The target is a family 2 glycosyl transferase from Lactobacillaceae. The site we are studying spans loops, strands and helices, and mixes aromatic side chains with charged ones.

Target sequence: MATSERPAITVVVTIFNLGNYLLDCLKSLHAQTLTNFEALLVDDHSTDGSDHVIDDWAANDARFTAIHLPSHSGVSVARNYGLDHASADLICFVDGDDTLEPTYLATFVDGMADHHVDLVTVGYRWGGWSRGAVAGLHGWQEISQDDMLAQATAHGTQIGGYTWNKVFRMSVISRLRLRFNTHLQLAEDLLFTADYVAGAKKFMFNPVALYDKVSRPNSTIHTATRSMRRIEMEVNDHIEQLRSND

We start from a helical minibinder of 67 residues: MISLFEVMDRFDRGFILDPLQENYTREDFEELAKVVRKMFKESPDLKEYFEEEFKELFKNYPDIDLN

The predicted pose of the binder on its target:
Amino acid sequence: MATSERPAITVVVTIFNLGNYLLDCLKSLHAQTLTNFEALLVDDHSTDGSDHVIDDWAANDARFTAIHLPSHSGVSVARNYGLDHASADLICFVDGDDTLEPTYLATFVDGMADHHVDLVTVGYRWGGWSRGAVAGLHGWQEISQDDMLAQATAHGTQIGGYTWNKVFRMSVISRLRLRFNTHLQLAEDLLFTADYVAGAKKFMFNPVALYDKVSRPNSTIHTATRSMRRIEMEVNDHIEQLRSND
Amino acid sequence: MISLFEVMDRFDRGFILDPLQENYTREDFEELAKVVRKMFKESPDLKEYFEEEFKELFKNYPDIDLN
């Protein structure tokens, strides 16, 4: 039954040619213990049938909305579309080839229940290999802005510069006029996260691993090129500016 | 010491590997290799997906076996 109440959280799922991985992601969202959510399934002009999968899913569960971009425009455009169409104040981002533990959304909503909390981060696994499953991990920790910036801008930390293990406030995003940079070929999520942290005040972390990052076989071996070196330098310069401006 | 998760983050984001190859010693790579071998044994899917990236990372120490 449709209600007039806002969902507790908006989930932006980005989709481009995800093959068999997409259905597992959608099943993990369907199985969430929190039921009051909306999922915006943003298809970046898939050509492998992923577009039909999300149409069928949305037809059978009103919490899901299928959105088809008119051309292949990249992950930043897809995420910005989600920012523009979110109904909830809480927003999170899921890559459509990853999977979620059943309490992923409930944990986000619980951690953000104090309206002064601007960002919640959770732990993750990479292909079943756990990050943050260190012995003795416990419940909620408050993380200082300086620590958040340091960990969000370093490679492979428990916090990380990943959007998919975090929930954000749309009211904060709007105040900061924050968007994913559509001209970046890499680190668009890291810079979005760093910019958000730099403009926010209270950050909570729960090291429980609730997000399963799945690696797809379409990876290519990266070699250094002048354009990639230039992009990485530009990213590092941006990070330096944020940390020096505290 | 080279963090496996730093390596995986660079692979995933498409960052260049030069800083790892240039700033760490053979001993650091030998320690990383122990962790990689364990990961490949426990997670065959990660081995299938990243074996070539790890070979590129270890290109200055081709005698170090990752299996």

Every structure and change in binding here is computed from modelled interfaces, not measured. Each step alters the current lead, the best binder so far. Substitutions are always in the binder, and residues numbered above 100 belong to the target.

## Positions 13 and 53

Do lysine in place of Arg13 and tyrosine in place of Glu53 bring stronger binding than the starting design has? No, predicted binding weakens greatly. Arg13, on the binder's first helix, forms a salt bridge with the target's Asp189, hydrogen-bonds to the Gly161 backbone and lies against Tyr162 and Leu190. Glu53 only grazes the target. Lysine keeps the charge but lacks arginine's branched hydrogen-bonding tip, which may matter, though the variant cannot be placed reliably and either substitution could be responsible.

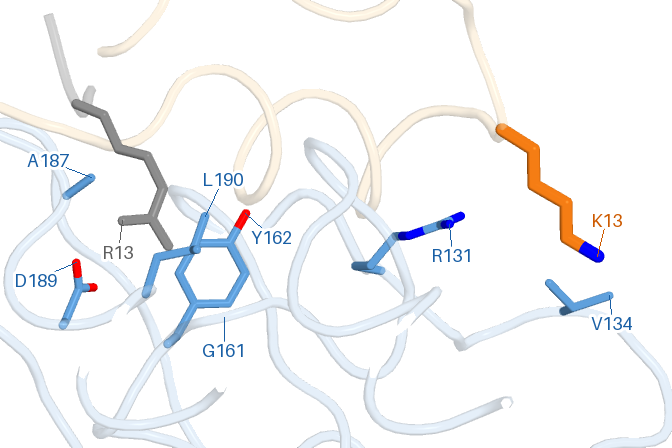
Lysine at 13, laid onto the earlier pose near Gly161, Tyr162 and Asp189, with the old side chain gray, the new one orange and target residues blue. Each close-up shows one of several predicted models, with close polar atoms joined by dashes; the text goes by what most predictions agree on, which may be fewer bonds.

## Positions 9 and 13

Is binding preserved, improved or reduced with glutamate in place of Asp9 and glycine in place of Arg13? Sharply reduced, the prediction says. Asp9 hydrogen-bonds to the target's His155 and Tyr162, and the longer glutamate may overshoot them, while glycine leaves nothing to pair with Asp189. No dependable pose emerges, and we cannot separate the two effects.

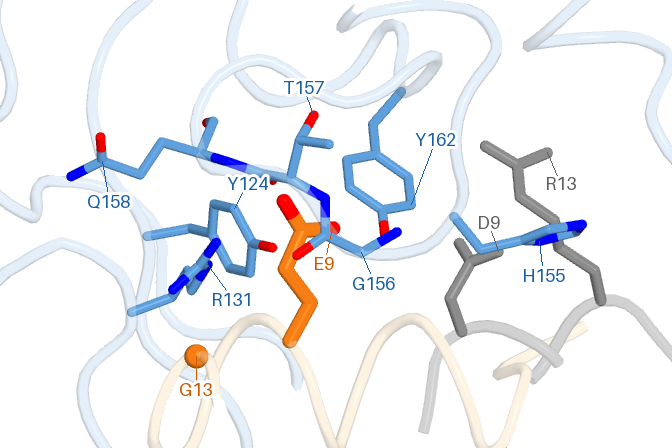
Glutamate at 9 and glycine at 13, laid onto the earlier pose near target His155, Gly156 and Tyr162.

## Position 13

Could proline in place of Arg13 boost affinity? No, modelled affinity falls steeply, and the binder's placement becomes uncertain. Proline cannot form the salt bridge and tends to disrupt helices, so both charge and backbone shape may contribute.

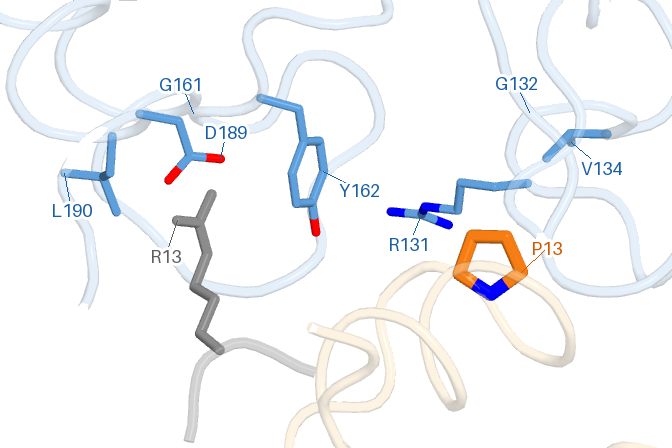
Proline at 13, laid onto the earlier pose near target Tyr162, Asp189 and Leu190.

## Position 53

With glycine in place of Glu53, does the binder attach better than before? Yes, it is predicted to, and this becomes the current lead. Glu53, on the fourth helix, only brushes the target's Ser219, Thr220 and Ile221, and glycine makes no lasting contact. Elsewhere, Phe11 and Tyr49 gain contact with Ile221, and Phe50 with Trp126. Perhaps removing a little-used charged side chain lets these rings settle closer.

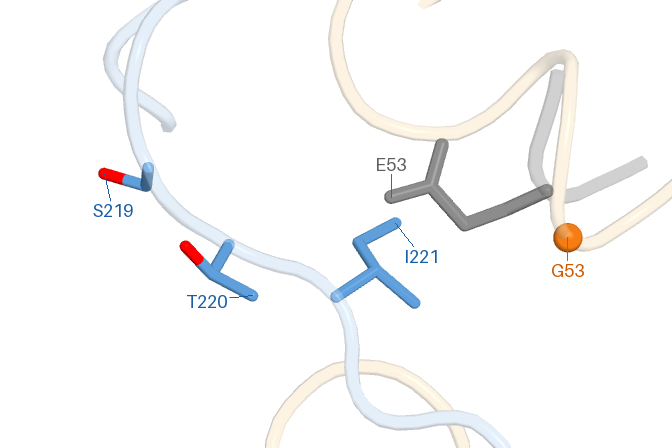
Glycine in place of Glu53, with target Ser219, Thr220 and Ile221.

## Positions 5 and 13

Do valine in place of Phe5 and proline in place of Arg13 strengthen binding over the current lead? No, computed binding is far weaker, with no trustworthy pose. Phe5 sits on the first helix among the target's Tyr124, Trp126 and Trp129, which valine may be too short to reach. But proline alone is already very costly, so valine's share is unknown.

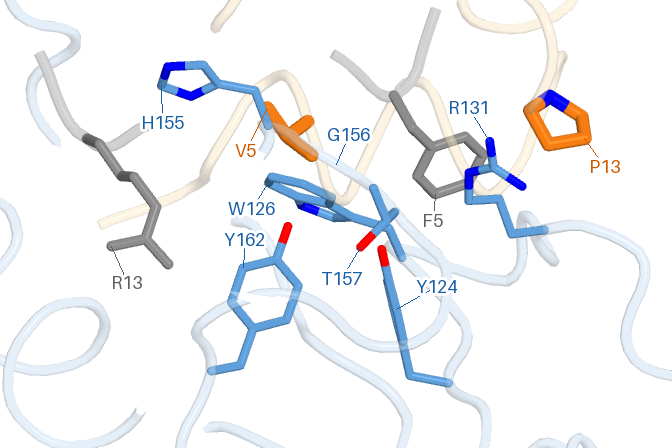
Valine at 5 and proline at 13, laid onto the earlier pose near target Tyr124, Trp126 and Tyr162.

## Position 43

Does asparagine in place of Ser43 preserve, improve or reduce binding? Predicted binding is roughly preserved, and we keep serine. Both small polar residues merely skim the target's Gly127 and Trp129 from a binder loop. Contacts elsewhere with Ile221 and Ala224 disappear at no evident cost.

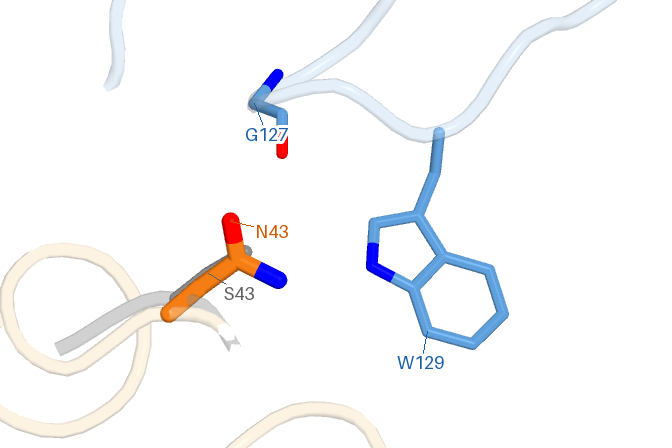
Asparagine in place of Ser43, with target Gly127 and Trp129.

## Positions 11 and 48

Could isoleucine in place of Phe11 and aspartate in place of Glu48 raise affinity? Yes, expected affinity rises, and both are carried forward. Phe11 rests against the target's Ile221 and Glu48 against Pro217, whereas neither smaller replacement holds a steady contact. The binder's Asp18 also loses its salt bridge to Arg229. These contacts do not explain the gain, and neither substitution can be credited alone.

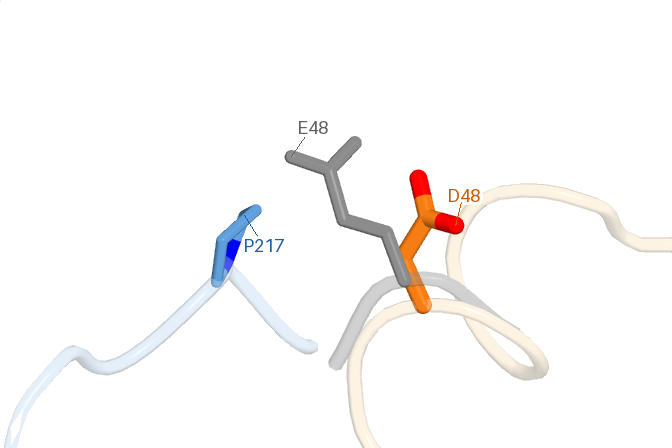
Aspartate in place of Glu48, with target Pro217.

## Positions 6 and 49

Would you say the binder attaches better with phenylalanine in place of both Glu6 and Tyr49? No, it is predicted to attach far less well. Glu6 lies against the target's His155, and Tyr49 against Ser215 and Arg216. Trading an acid for a ring is a bigger chemical change than removing a hydroxyl, but without a reliable pose this step cannot assign the loss.

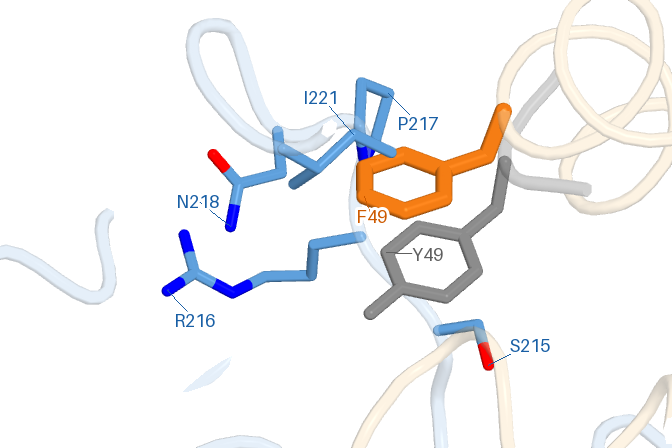
Phenylalanine at 49, laid onto the earlier pose near target Ser215, Arg216 and Pro217.

## Position 15

Does tryptophan in place of Phe15 bring stronger binding? No, modelled binding about matches the current lead, which stays. Both rings reach from a binder loop to the target's His155, Leu186, Ala187 and Glu232. Tryptophan adds hydrogen bonds to His155 and Glu232 and touches Val235, but Arg13 loses contact with Tyr162, possibly offsetting those gains.

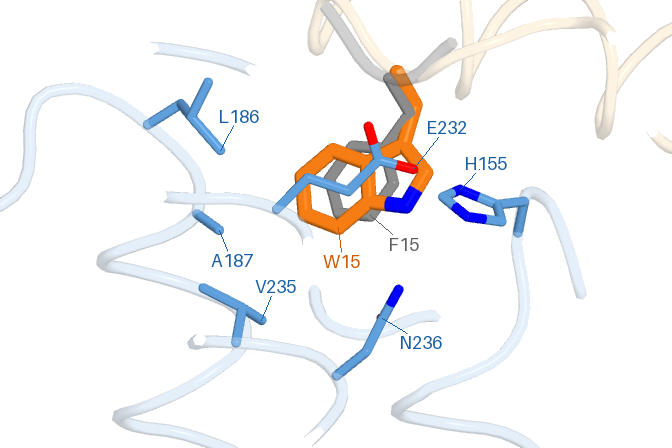
Tryptophan in place of Phe15, with target His155, Leu186, Glu232 and Val235.

## Position 6

Is binding preserved, improved or reduced by tyrosine in place of Glu6? Greatly reduced in the model, which finds no convincing pose. The spot beside the target's His155 may favor an acid or lack room for a ring. That suggests phenylalanine here could also account for the earlier paired loss.

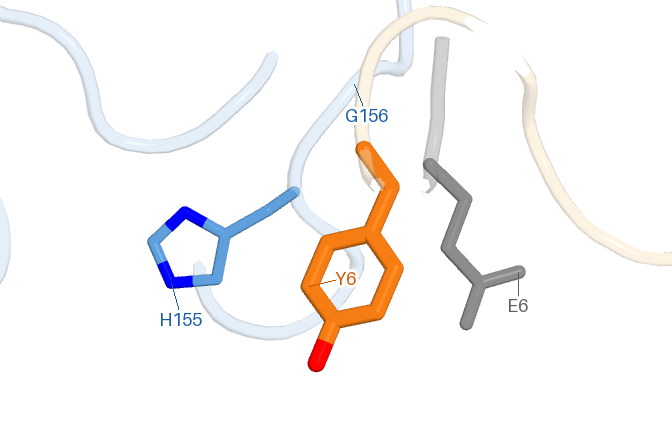
Tyrosine in place of Glu6, with target His155 and Gly156.

## An acid at 38

Could glutamate in place of Lys38 boost affinity? No, predicted affinity drops. Lys38, on the third helix, lies against the target's Trp129. Glutamate exchanges that for a salt bridge with Arg131, while Phe5 loses contact with Arg131, Asp9 with Gly156 and Arg13 with Leu190. The new bridge apparently does not repay these losses, even with Ile11 now reaching Ile221.

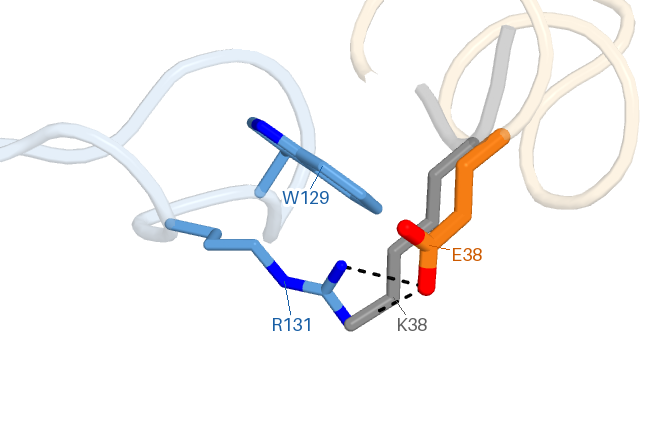
Glutamate in place of Lys38, with target Trp129 and Arg131.

## A ring at 38

Does the binder attach better with tyrosine in place of Lys38? No, computed attachment is far poorer. Tyrosine still meets the target's Trp129, Asp18 regains its bridge to Arg229, and Arg13 parts from Leu190. This hardly explains so large a loss, though both replacements fit the idea that Trp129's ring favors a positive neighbor.

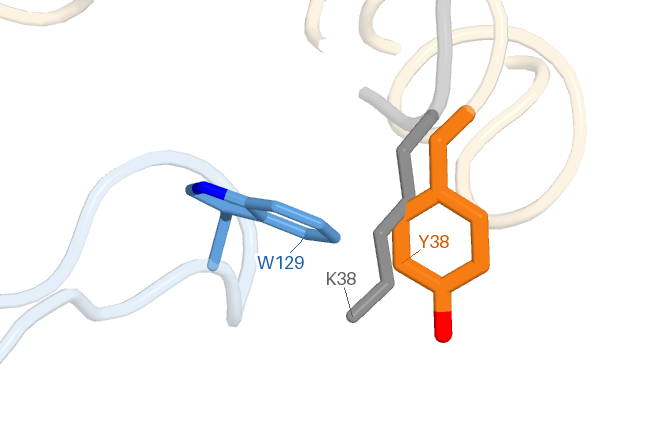
Tyrosine in place of Lys38, with target Trp129.

## Position 9

Does leucine in place of Asp9 strengthen binding? No, predicted binding weakens drastically, leaving no credible pose. Leucine is similarly branched, but its side chain cannot hydrogen-bond to the target's His155 and Tyr162, so polarity probably matters here.

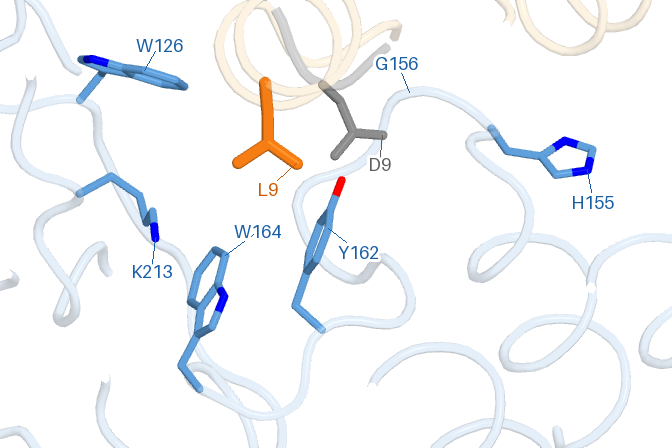
Leucine in place of Asp9, with target Trp126, His155 and Tyr162.

## Positions 13 and 49

With aspartate in place of Arg13 and glutamate in place of Tyr49, is binding preserved, improved or reduced? Heavily reduced, by prediction, with the pose unresolved. Aspartate would probably repel the target's Asp189, and glutamate removes the ring beside Ser215 and Arg216. Either may contribute.

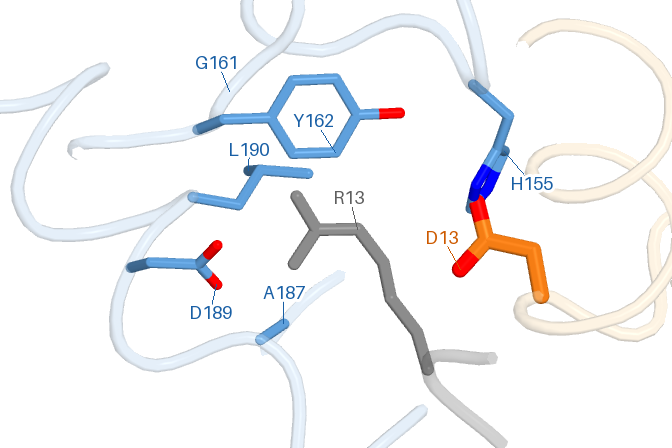
Aspartate at 13, laid onto the earlier pose near target Tyr162, Asp189 and Leu190.

## Position 5

Could isoleucine in place of Phe5 increase affinity? No, modelled affinity declines. Isoleucine keeps contact with the target's Arg131 and Gly156 but loses Tyr124, Trp126 and Trp129. Being hydrophobic seems insufficient without a ring's reach and flat face.

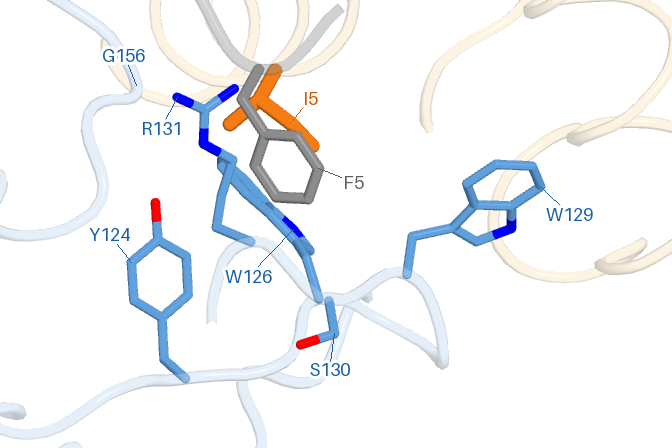
Isoleucine in place of Phe5, with target Tyr124, Trp126, Trp129 and Arg131.

## Positions 5 and 8

Can you say whether the binder attaches better with tryptophan in place of both Phe5 and Met8? It is predicted to attach much less well. Both positions still touch the target's Trp126, but the binder shifts: position 5 and Lys38 lose Trp129, and Asp12 loses its salt bridge to Lys213. The combined bulk may push the first helix out of place.

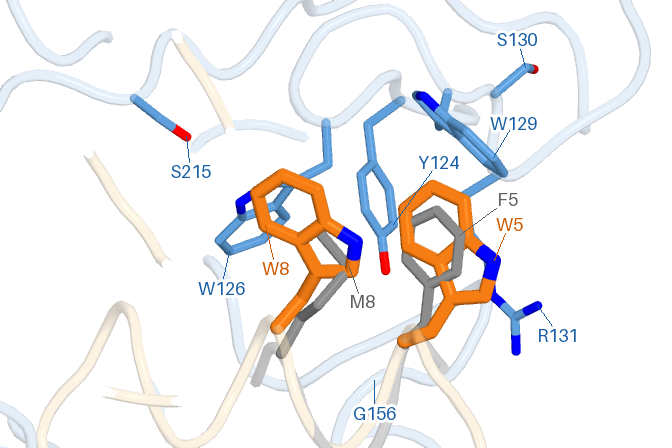
Tryptophans at 5 and 8, with target Tyr124, Trp126 and Trp129.

## Positions 13 and 15

Do phenylalanine in place of Arg13 and glutamate in place of Phe15 bring stronger binding? No, computed binding falls severely, and the pose is in doubt. Phenylalanine cannot pair with the target's Asp189, while glutamate would put an acid beside Glu232 and remove the ring against Leu186. Both are plausible causes.

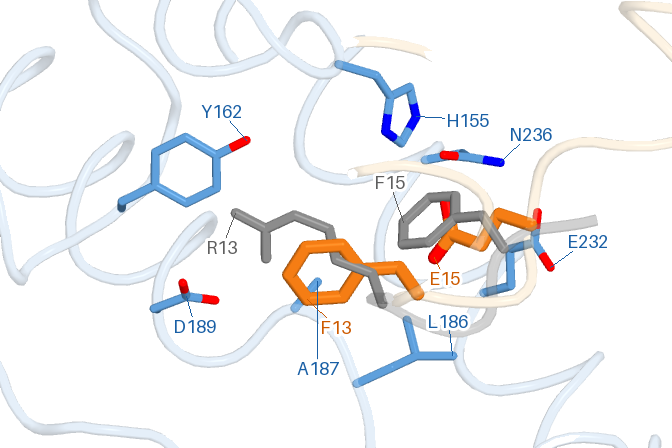
Phenylalanine at 13 and glutamate at 15, laid onto the earlier pose near target Leu186, Asp189 and Glu232.

## Position 16

Is binding preserved, improved or reduced with serine in place of Ile16? Improved, the model predicts, and serine joins the current lead. This loop residue hydrogen-bonds to the target's Glu232 through its backbone, so the bond survives. Arg13 also recovers the starting design's hydrogen bond to Gly161, perhaps because a smaller side chain lets the loop relax.

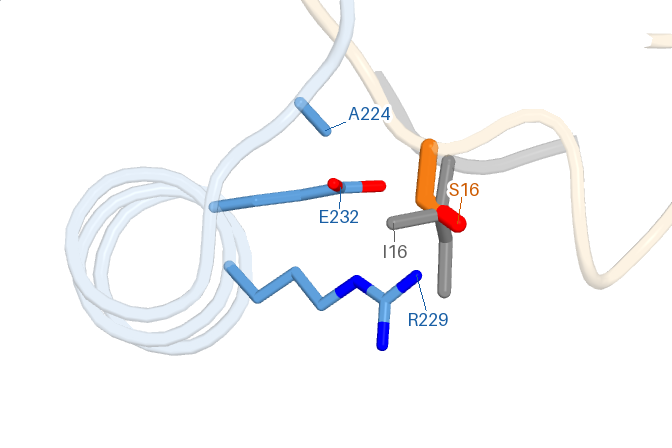
Serine in place of Ile16, with target Ala224, Arg229 and Glu232.

## What the predictions favor

The best design carries Ile11, Ser16, Asp48 and Gly53. It has a confidently modelled interface and is predicted to bind far better than the start.

Its sequence: MISLFEVMDRIDRGFSLDPLQENYTREDFEELAKVVRKMFKESPDLKDYFEEGFKELFKNYPDIDLN

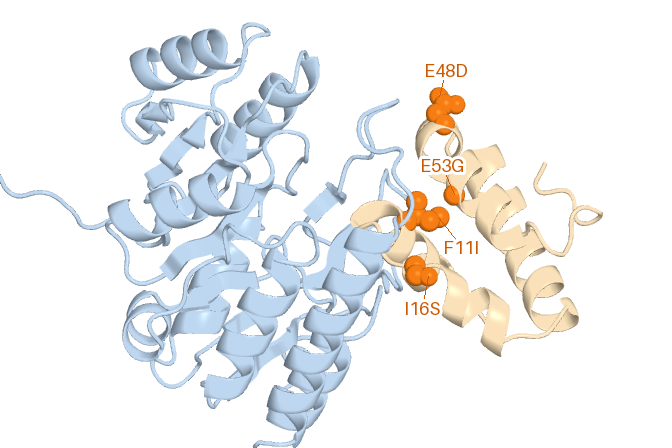
The final complex, with the target pale blue, the binder pale orange and side chains that differ from the start as orange spheres.

So what does this target want? The predictions favor a first helix presenting Phe5 to the target's aromatic cluster, Glu6 to His155, Asp9 to His155 and Tyr162, and Arg13 to Asp189. Met8 against Trp126 and Asp12 paired with Lys213 accompany them, though neither is tested alone. Beyond that helix, they favor lysine at 38 beside Trp129 and accept phenylalanine or tryptophan at 15.

At the edges, they favor smaller residues: glycine at 53, serine at 16, and Ile11 together with Asp48. They disfavor a ring at 6, leucine at 9, proline at 13, isoleucine at 5, paired tryptophans at 5 and 8, and glutamate or tyrosine at 38.